Designing a minibinder against Meloidogyne Abitram

The binder covers a patch of the Meloidogyne protein Abitram where hydrophobic strand residues meet a short helix, bordered by polar and charged loops. The structures and outcomes described here are all computed, and none has been measured.

Target sequence: MNPPIYPSYIERTFNSFTLVNNPGIRYLKHPTGVIILTLSSDHELIKNKETLKIVSINWNIPGKKKNGEKDRSKLEVNGKGKKGGLQLMPDTRICIIKDDNGCEYTIRAGLKAILLEVNSERLNNNPNLIVDAVDNHGFVAILIVPNSS

Starting binder: EEEEEEEEEEEGDFFFGGINKRLLRFLRKLAKLWLRLIALLRKKPTKKAIRFMFRLVKIAEMIIKIRKGEEDNYDEVEEALDELEEEIDEEEEE

Predicted structure:
Amino acid sequence: MNPPIYPSYIERTFNSFTLVNNPGIRYLKHPTGVIILTLSSDHELIKNKETLKIVSINWNIPGKKKNGEKDRSKLEVNGKGKKGGLQLMPDTRICIIKDDNGCEYTIRAGLKAILLEVNSERLNNNPNLIVDAVDNHGFVAILIVPNSS
Amino acid sequence: EEEEEEEEEEEGDFFFGGINKRLLRFLRKLAKLWLRLIALLRKKPTKKAIRFMFRLVKIAEMIIKIRKGEEDNYDEVEEALDELEEEIDEEEEE
């Protein structure tokens, strides 16, 4: 008997979708409520990955308070404090990507969710993973959707 | 018109549909292990790595039940996640 087809098994457990209001972004939703945010195949950086290099990814997004910059890479979710995560609205920025031509690409949440983590550790060391390994090491962020109850 | 100018309270510890902080940690770790395991299986599709996938699916089922309020075995889930993480660490090291 052949072993299970690995990519097919994992892909069947996630519900992949996109949103019209957030082009170039793909969401992989798990039945647990976890959502993995990645670039979609329609994103400009993916379509041009053979000719563009990613220079940097900035996770430090200005907040609404006058001194309230919020660095997504320093999110404290696993501590024993009372903070649970960053509340996201559809227009909330997660990061800004810069390519080797100086063009900037803003990544927004696209939906109402809680930000649990961004992939800063890997992507700060190797930014091109965001286009080279979109289904694994190159993910952008881990979110969770609020439940109605 | 509403008056919800009041942002996130000082608590910031908002229960999002019954998700406490410990459960958020589990969900975060589940997602990260899933992503690492996908990468591992693409590089080295061994029987051991496939068994890790099976174990992760079972852990996810336990988390779903806790999130639904049907179970409360947080310690069991935490132990299972920690053990699987250690074994995946060892397999990636090779």

Changes are always made in the binder, and each design is compared with the baseline, the best design so far.

Q: What comes of Phe15Glu, at a loop residue with no lasting target contact?

A: It is expected to make little difference. Glutamate finds no partner either, and the starting design remains the baseline.

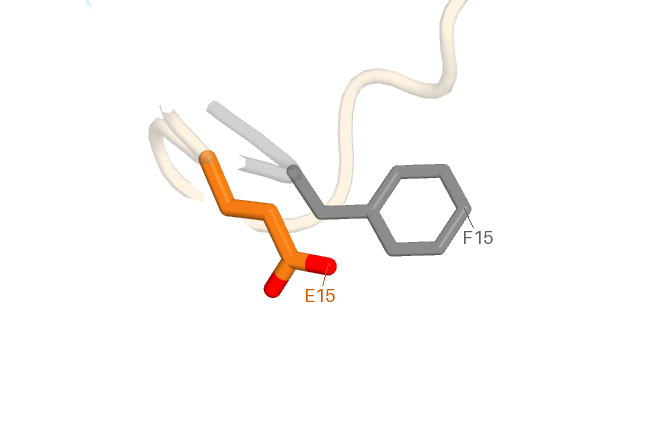
Phe15Glu, with no target residue near enough to draw; close-ups show old side chains in gray, new ones in orange and target residues in blue. Only one of the repeated predictions is pictured each time, with dashes for its possible hydrogen bonds; the description keeps to bonds found in a majority of the models.

Q: In helix 2, Arg25 rests on target Asn78, and Leu27 on target Thr32, Val34 and Ile144. How does Arg25Leu/Leu27Tyr fare?

A: The pair is expected to hurt and is dropped. Leu25 adds target Val77 and Tyr27 keeps leucine's partners, but the binder shifts and its Ile63 leaves target Thr32. Tyrosine may be too bulky, though either change could be responsible.

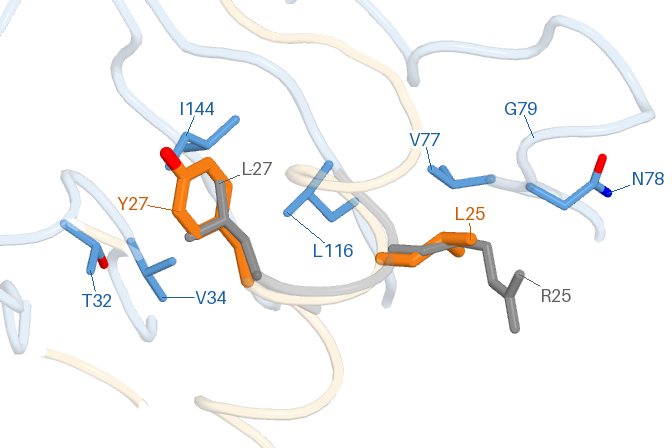
Arg25Leu/Leu27Tyr near target Thr32, Val34, Val77, Asn78 and Ile144.

Q: Loop residue Asp13 grazes target Lys82 to Gly84, and Ala60 in helix 3 grazes target His30 and Thr32. What about Asp13Ser/Ala60Leu?

A: This is expected to hurt badly and is discarded. No reliable binding arrangement emerges, so contacts cannot explain the result. Crowding by leucine and the loss of an acid near lysines are both possibilities.

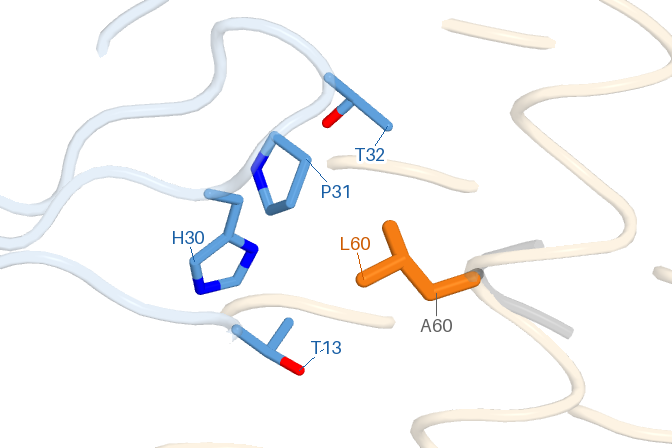
Ala60Leu beside target Thr13, His30, Pro31 and Thr32.

Q: In helix 2, Trp34 lies against target Thr13 and Phe14, while Leu41 has no regular partner. What does Trp34Glu/Leu41Phe do?

A: It is expected to help greatly and becomes the baseline. The binder resettles, with Glu34 hydrogen bonding to target Tyr9 and His30 while still touching target Phe14. Phe41 only brushes target Tyr6. A carboxylate plausibly suits those polar rings, but this design cannot separate the changes.

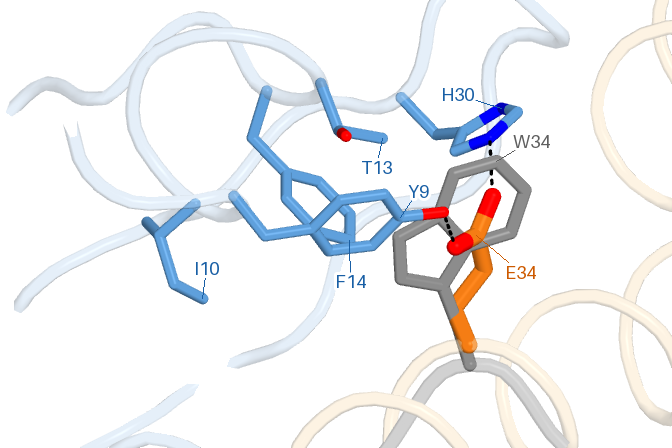
Trp34Glu among target Tyr9, Thr13, Phe14 and His30.

Q: Loop residue Glu11 now touches target Lys83, and Leu27 still meets target Thr32, Val34 and Ile144. What follows from Glu11Ala/Leu27Tyr?

A: The combination is expected to hurt severely, so the baseline stands. Ala11 skims target Gly85. Tyr27 retains the same neighbors, but binder Ile63 and Ile64 lose target Thr32 and Pro31, respectively. The ring may push helix 3 away, although the lost acid could also matter.

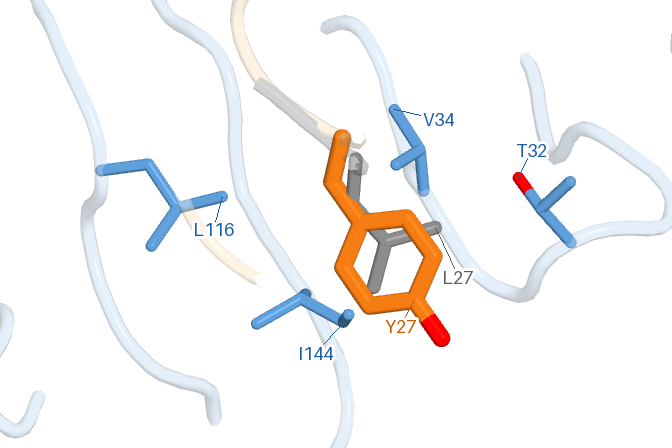
Leu27Tyr beside target Thr32, Val34, Leu116 and Ile144.

Q: Glu5, in helix 1, has no consistent hold on the target. Does Glu5Asp matter?

A: It is expected to be neutral and is not kept. In a shifted pose, Asp5 forms salt bridges with target Arg93 and Arg108. Such peripheral pairings may gain little because they compete with water.

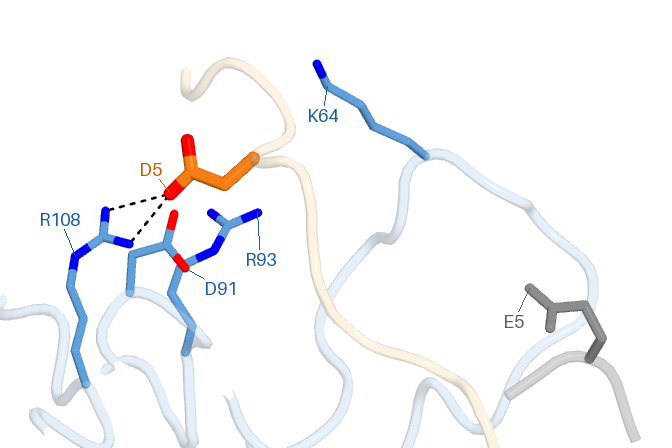
Glu5Asp near target Arg93 and Arg108, with the old binder overlaid on the new pose.

Q: Lys21, in helix 2, hydrogen bonds to the backbone of target Gly81. What if Lys21Glu reverses its charge?

A: Little change is expected, and the baseline stays. Glu21 rests on target Gly79 instead, suggesting that the hydrogen bond is dispensable.

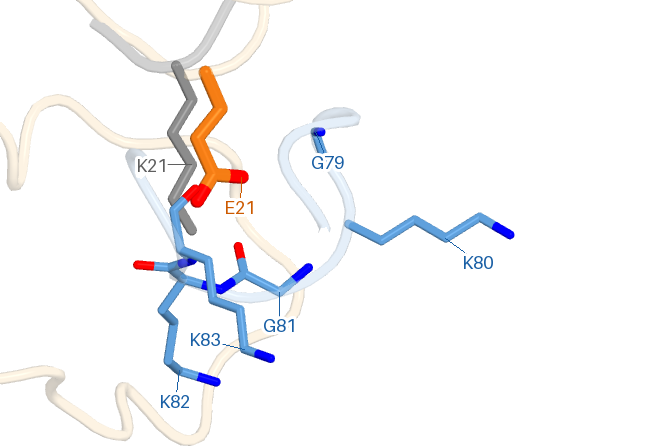
Lys21Glu along the target loop from Gly79 to Lys83.

Q: Glu9 in helix 1 has no stable partner, while Glu11 touches target Lys83. How about Glu9Asp/Glu11Asp?

A: This is expected to leave binding much the same and is set aside. Neither aspartate holds onto the target, so the Lys83 contact seems to contribute little.

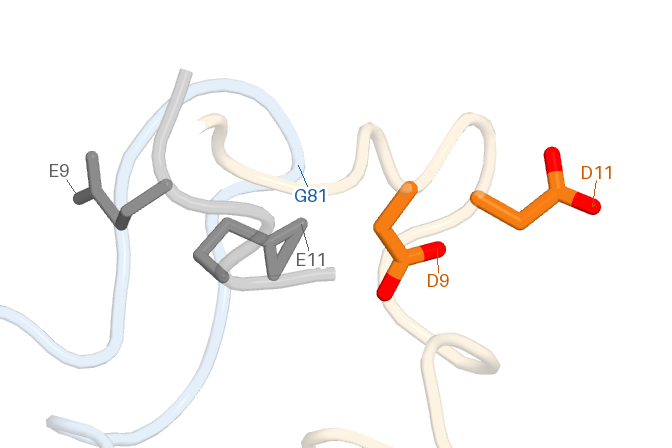
Glu9Asp/Glu11Asp near target Gly81, with the old binder overlaid on the new pose.

Q: Arg42, in helix 2, forms a salt bridge with target Asp135. What is the effect of Arg42Asp?

A: It is expected to help, and it joins the baseline. Asp42 hydrogen bonds to target Asn136. As the pose adjusts, binder Leu37 and Phe41 settle on target Tyr9, and binder Arg67 regains a hydrogen bond to target Val145's backbone. The shorter side chain may allow a fit worth more than the salt bridge.

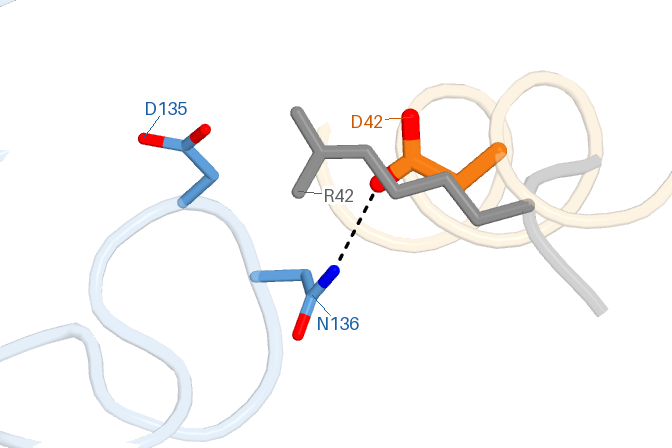
Arg42Asp beside target Asp135 and Asn136.

Q: Loop residue Phe16 contacts target Lys112 and Pro146, and Leu30 in helix 2 contacts target His30. How does Phe16Trp/Leu30Trp turn out?

A: It is expected to hurt substantially and is rejected. Trp16 moves to target Ile114. Trp30 stays on target His30, but binder Glu34 loses its hydrogen bond to that histidine. The large ring at position 30 may displace the glutamate, though both changes remain suspects.

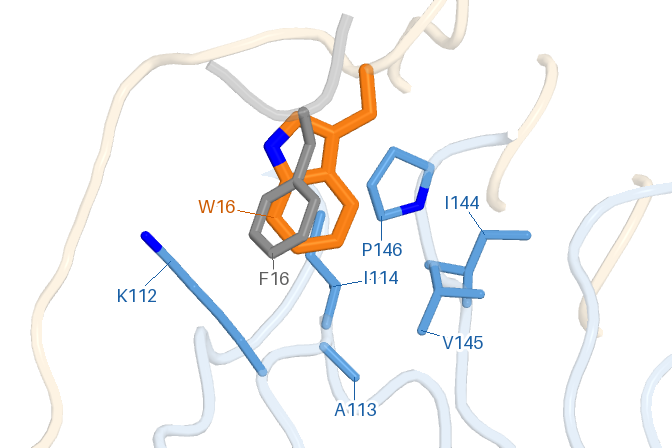
Phe16Trp near target Lys112, Ile114 and Pro146, with the old binder overlaid on the new pose.

Q: What does Glu6Asp do at a helix 1 position with no persistent target contact?

A: No real effect is expected, and it is left out. Asp6 keeps the charge and likewise lacks a partner.

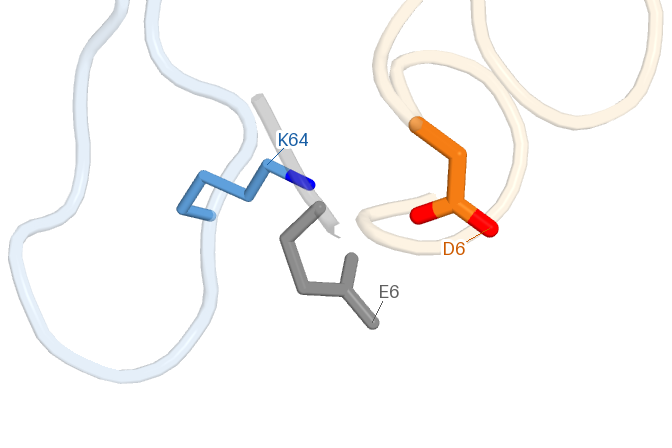
Glu6Asp near target Lys64, with the old binder overlaid on the new pose.

Q: Leu27 now sits on target Val34 and Ile144, and Phe41 on target Tyr9. Where does Leu27Tyr/Phe41Leu lead?

A: It is expected to hurt, and the baseline is retained. Leu41 still reaches target Tyr9 and Tyr27 adds target Thr32, but binder Ala31 leaves target Val34. All three designs with Tyr27 fare worse, suggesting a poor fit, though each carries another change.

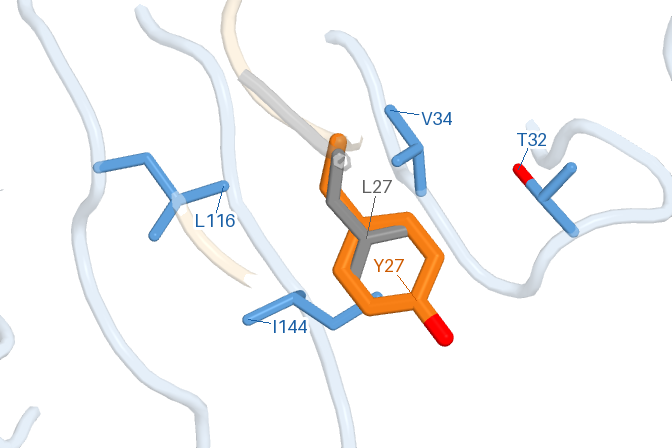
Leu27Tyr against target Thr32, Val34 and Ile144.

Q: Glu34 hydrogen bonds to target Tyr9 and His30 and leans on target Phe14. What happens with Glu34Ile?

A: This single change is expected to hurt greatly, so glutamate stays. Isoleucine touches target Phe14 and His30 but cannot make the side-chain hydrogen bonds, and binder Leu30 and Leu37 lose their hold on those two polar rings. The site appears to need a hydrogen bond acceptor, which tryptophan also lacks.

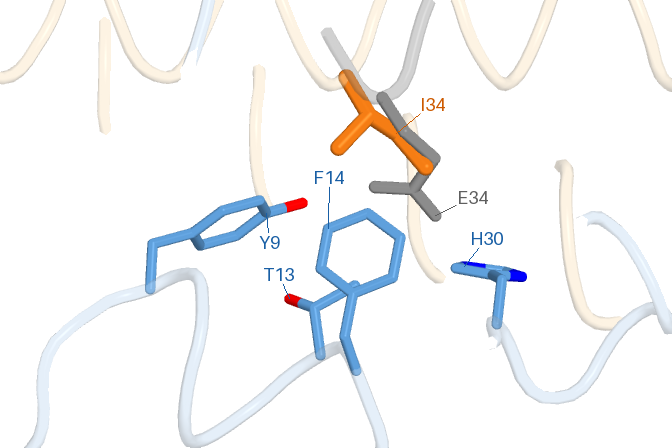
Glu34Ile among target Tyr9, Phe14 and His30.

Q: Neither Glu5 nor Glu7 in helix 1 reliably engages the target. What about Glu5Asp/Glu7Asp?

A: The pair is expected to be neutral and is not adopted. Asp7 just reaches target Lys82, and Asp5's earlier salt bridges do not recur, suggesting they are incidental.

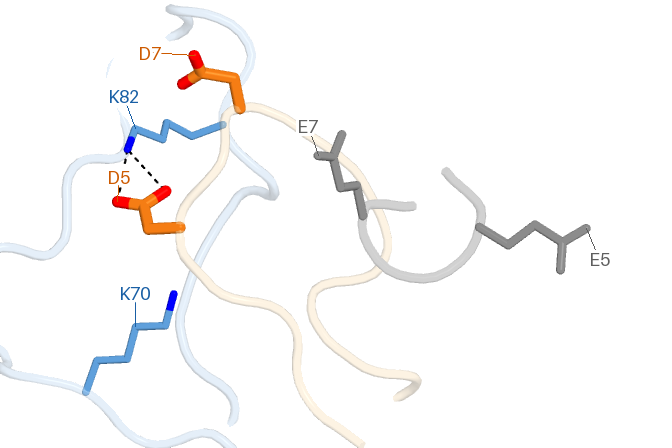
Glu5Asp/Glu7Asp near target Lys70 and Lys82, with the old binder overlaid on the new pose.

Q: Loop residue Glu10 has no fixed partner, while Ile38 in helix 2 nestles against target Tyr9, Ile10 and Phe14. How does Glu10Ser/Ile38Phe do?

A: It is expected to hurt heavily and is abandoned. Ser10 makes no lasting contact, while Phe38 trades target Phe14 for Asp135. Placing a bulky ring against an acid is the likelier cause, though it is not tested alone.

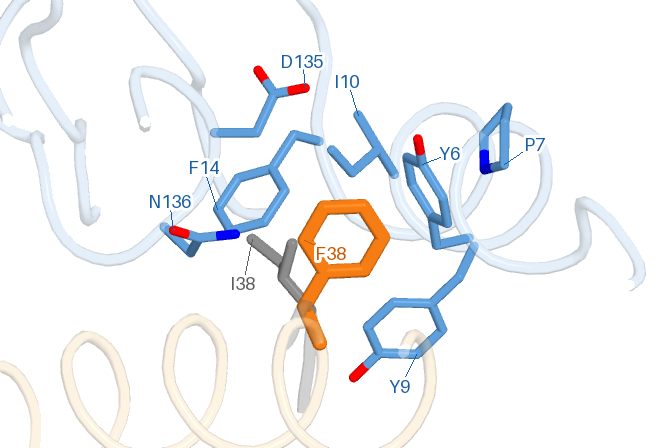
Ile38Phe among target Tyr9, Ile10, Phe14 and Asp135.

Q: Ala31, in helix 2, touches target Val34 and Ile142. What results from Ala31Gly?

A: Binding is expected to stay about level, and alanine is kept. Glycine makes only faint contact there, so the methyl group seems to add little.

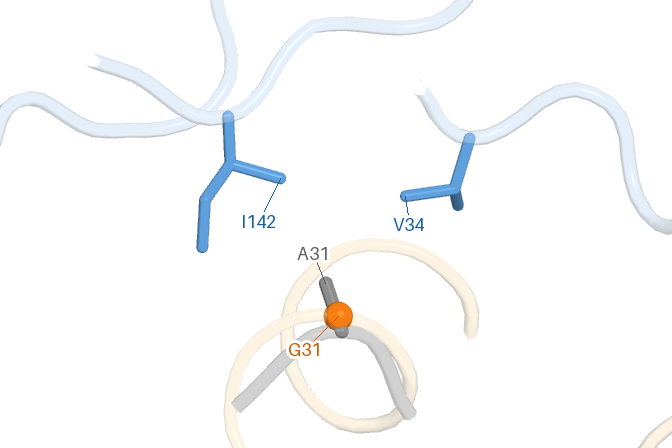
Ala31Gly facing target Val34 and Ile142.

Q: Phe15 now lies on target Gln87 and Lys112, and Phe16 on target Lys112 and Pro146. What does Phe15Glu/Phe16Trp bring?

A: It is expected to make little difference, leaving the baseline in place. Glu15 lets go, while Trp16 spreads over target Ala113, Ile114, Val145 and Pro146. Tolerance of Trp16 here points toward Leu30Trp as the earlier problem, unless Glu15 compensates.

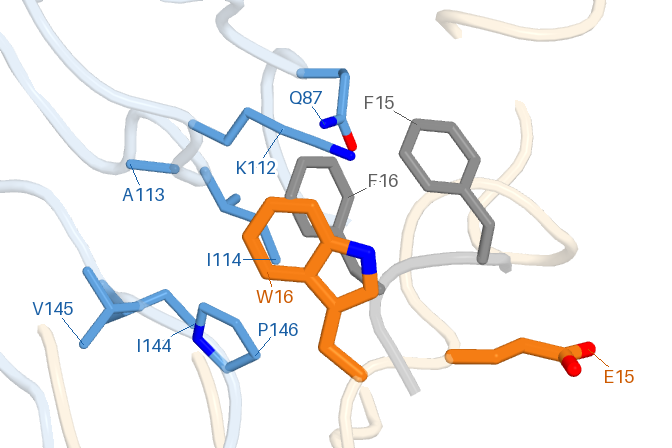
Phe15Glu/Phe16Trp near target Gln87, Lys112, Ile114 and Pro146.

Q: Glu7 has no regular partner, and Lys21 now hydrogen bonds to target Lys82's backbone. What comes of Glu7Gln/Lys21Asn?

A: The expected effect is negligible, and neither change is kept. Gln7 stays free and Asn21 rests on target Gly79, again suggesting that lysine is optional.

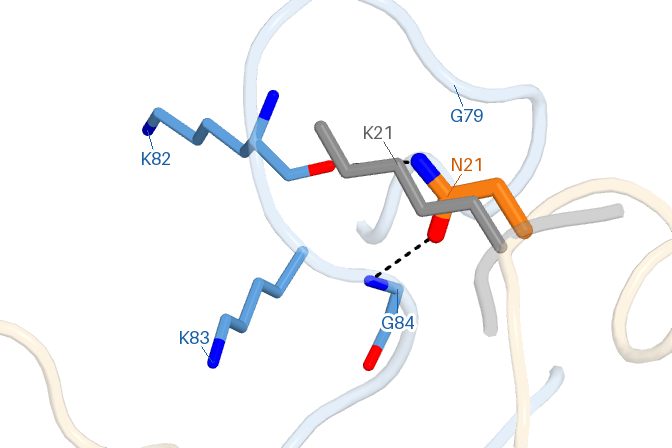
Lys21Asn near target Gly79, Lys82 and Lys83.

The best design overall carries Trp34Glu/Leu41Phe/Arg42Asp. It is predicted to bind far better than the start, with a confidently modelled interface.

Final binder: EEEEEEEEEEEGDFFFGGINKRLLRFLRKLAKLELRLIALFDKKPTKKAIRFMFRLVKIAEMIIKIRKGEEDNYDEVEEALDELEEEIDEEEEE

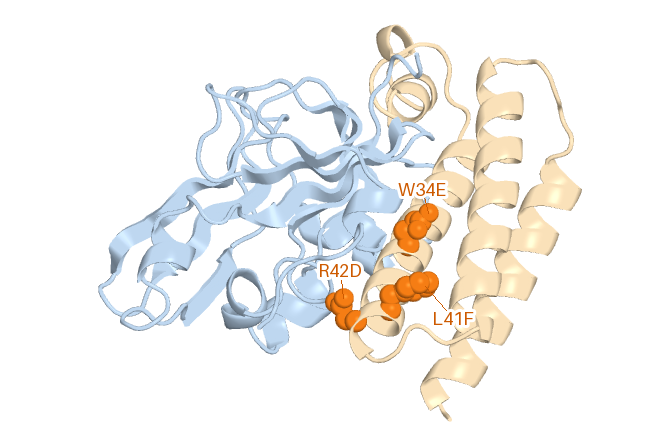
The final complex, with the target in pale blue, the binder in pale orange and changed side chains as orange spheres.

The predictions favor a largely hydrophobic helix 2 with well-placed polar groups. The clearest preferences are glutamate at binder position 34, bonding to target Tyr9 and His30, and aspartate over arginine at 42, beside target Asn136. Aliphatic Leu27, Leu30, Leu35 and Ile38 cover the surrounding target surface, while Leu37 and Phe41 rest on target Tyr9. From helix 3, Ile63, Ile64 and Arg67 hold the target loop at Pro31 and Thr32, although these three and Leu35 and Leu37 are never varied.

The predictions argue against a hydrophobic residue at binder position 34 and, less certainly because those changes come in pairs, against larger side chains at 27, 30, 38 and 60. Swapping acids in helix 1 or replacing Lys21 is expected to offer little.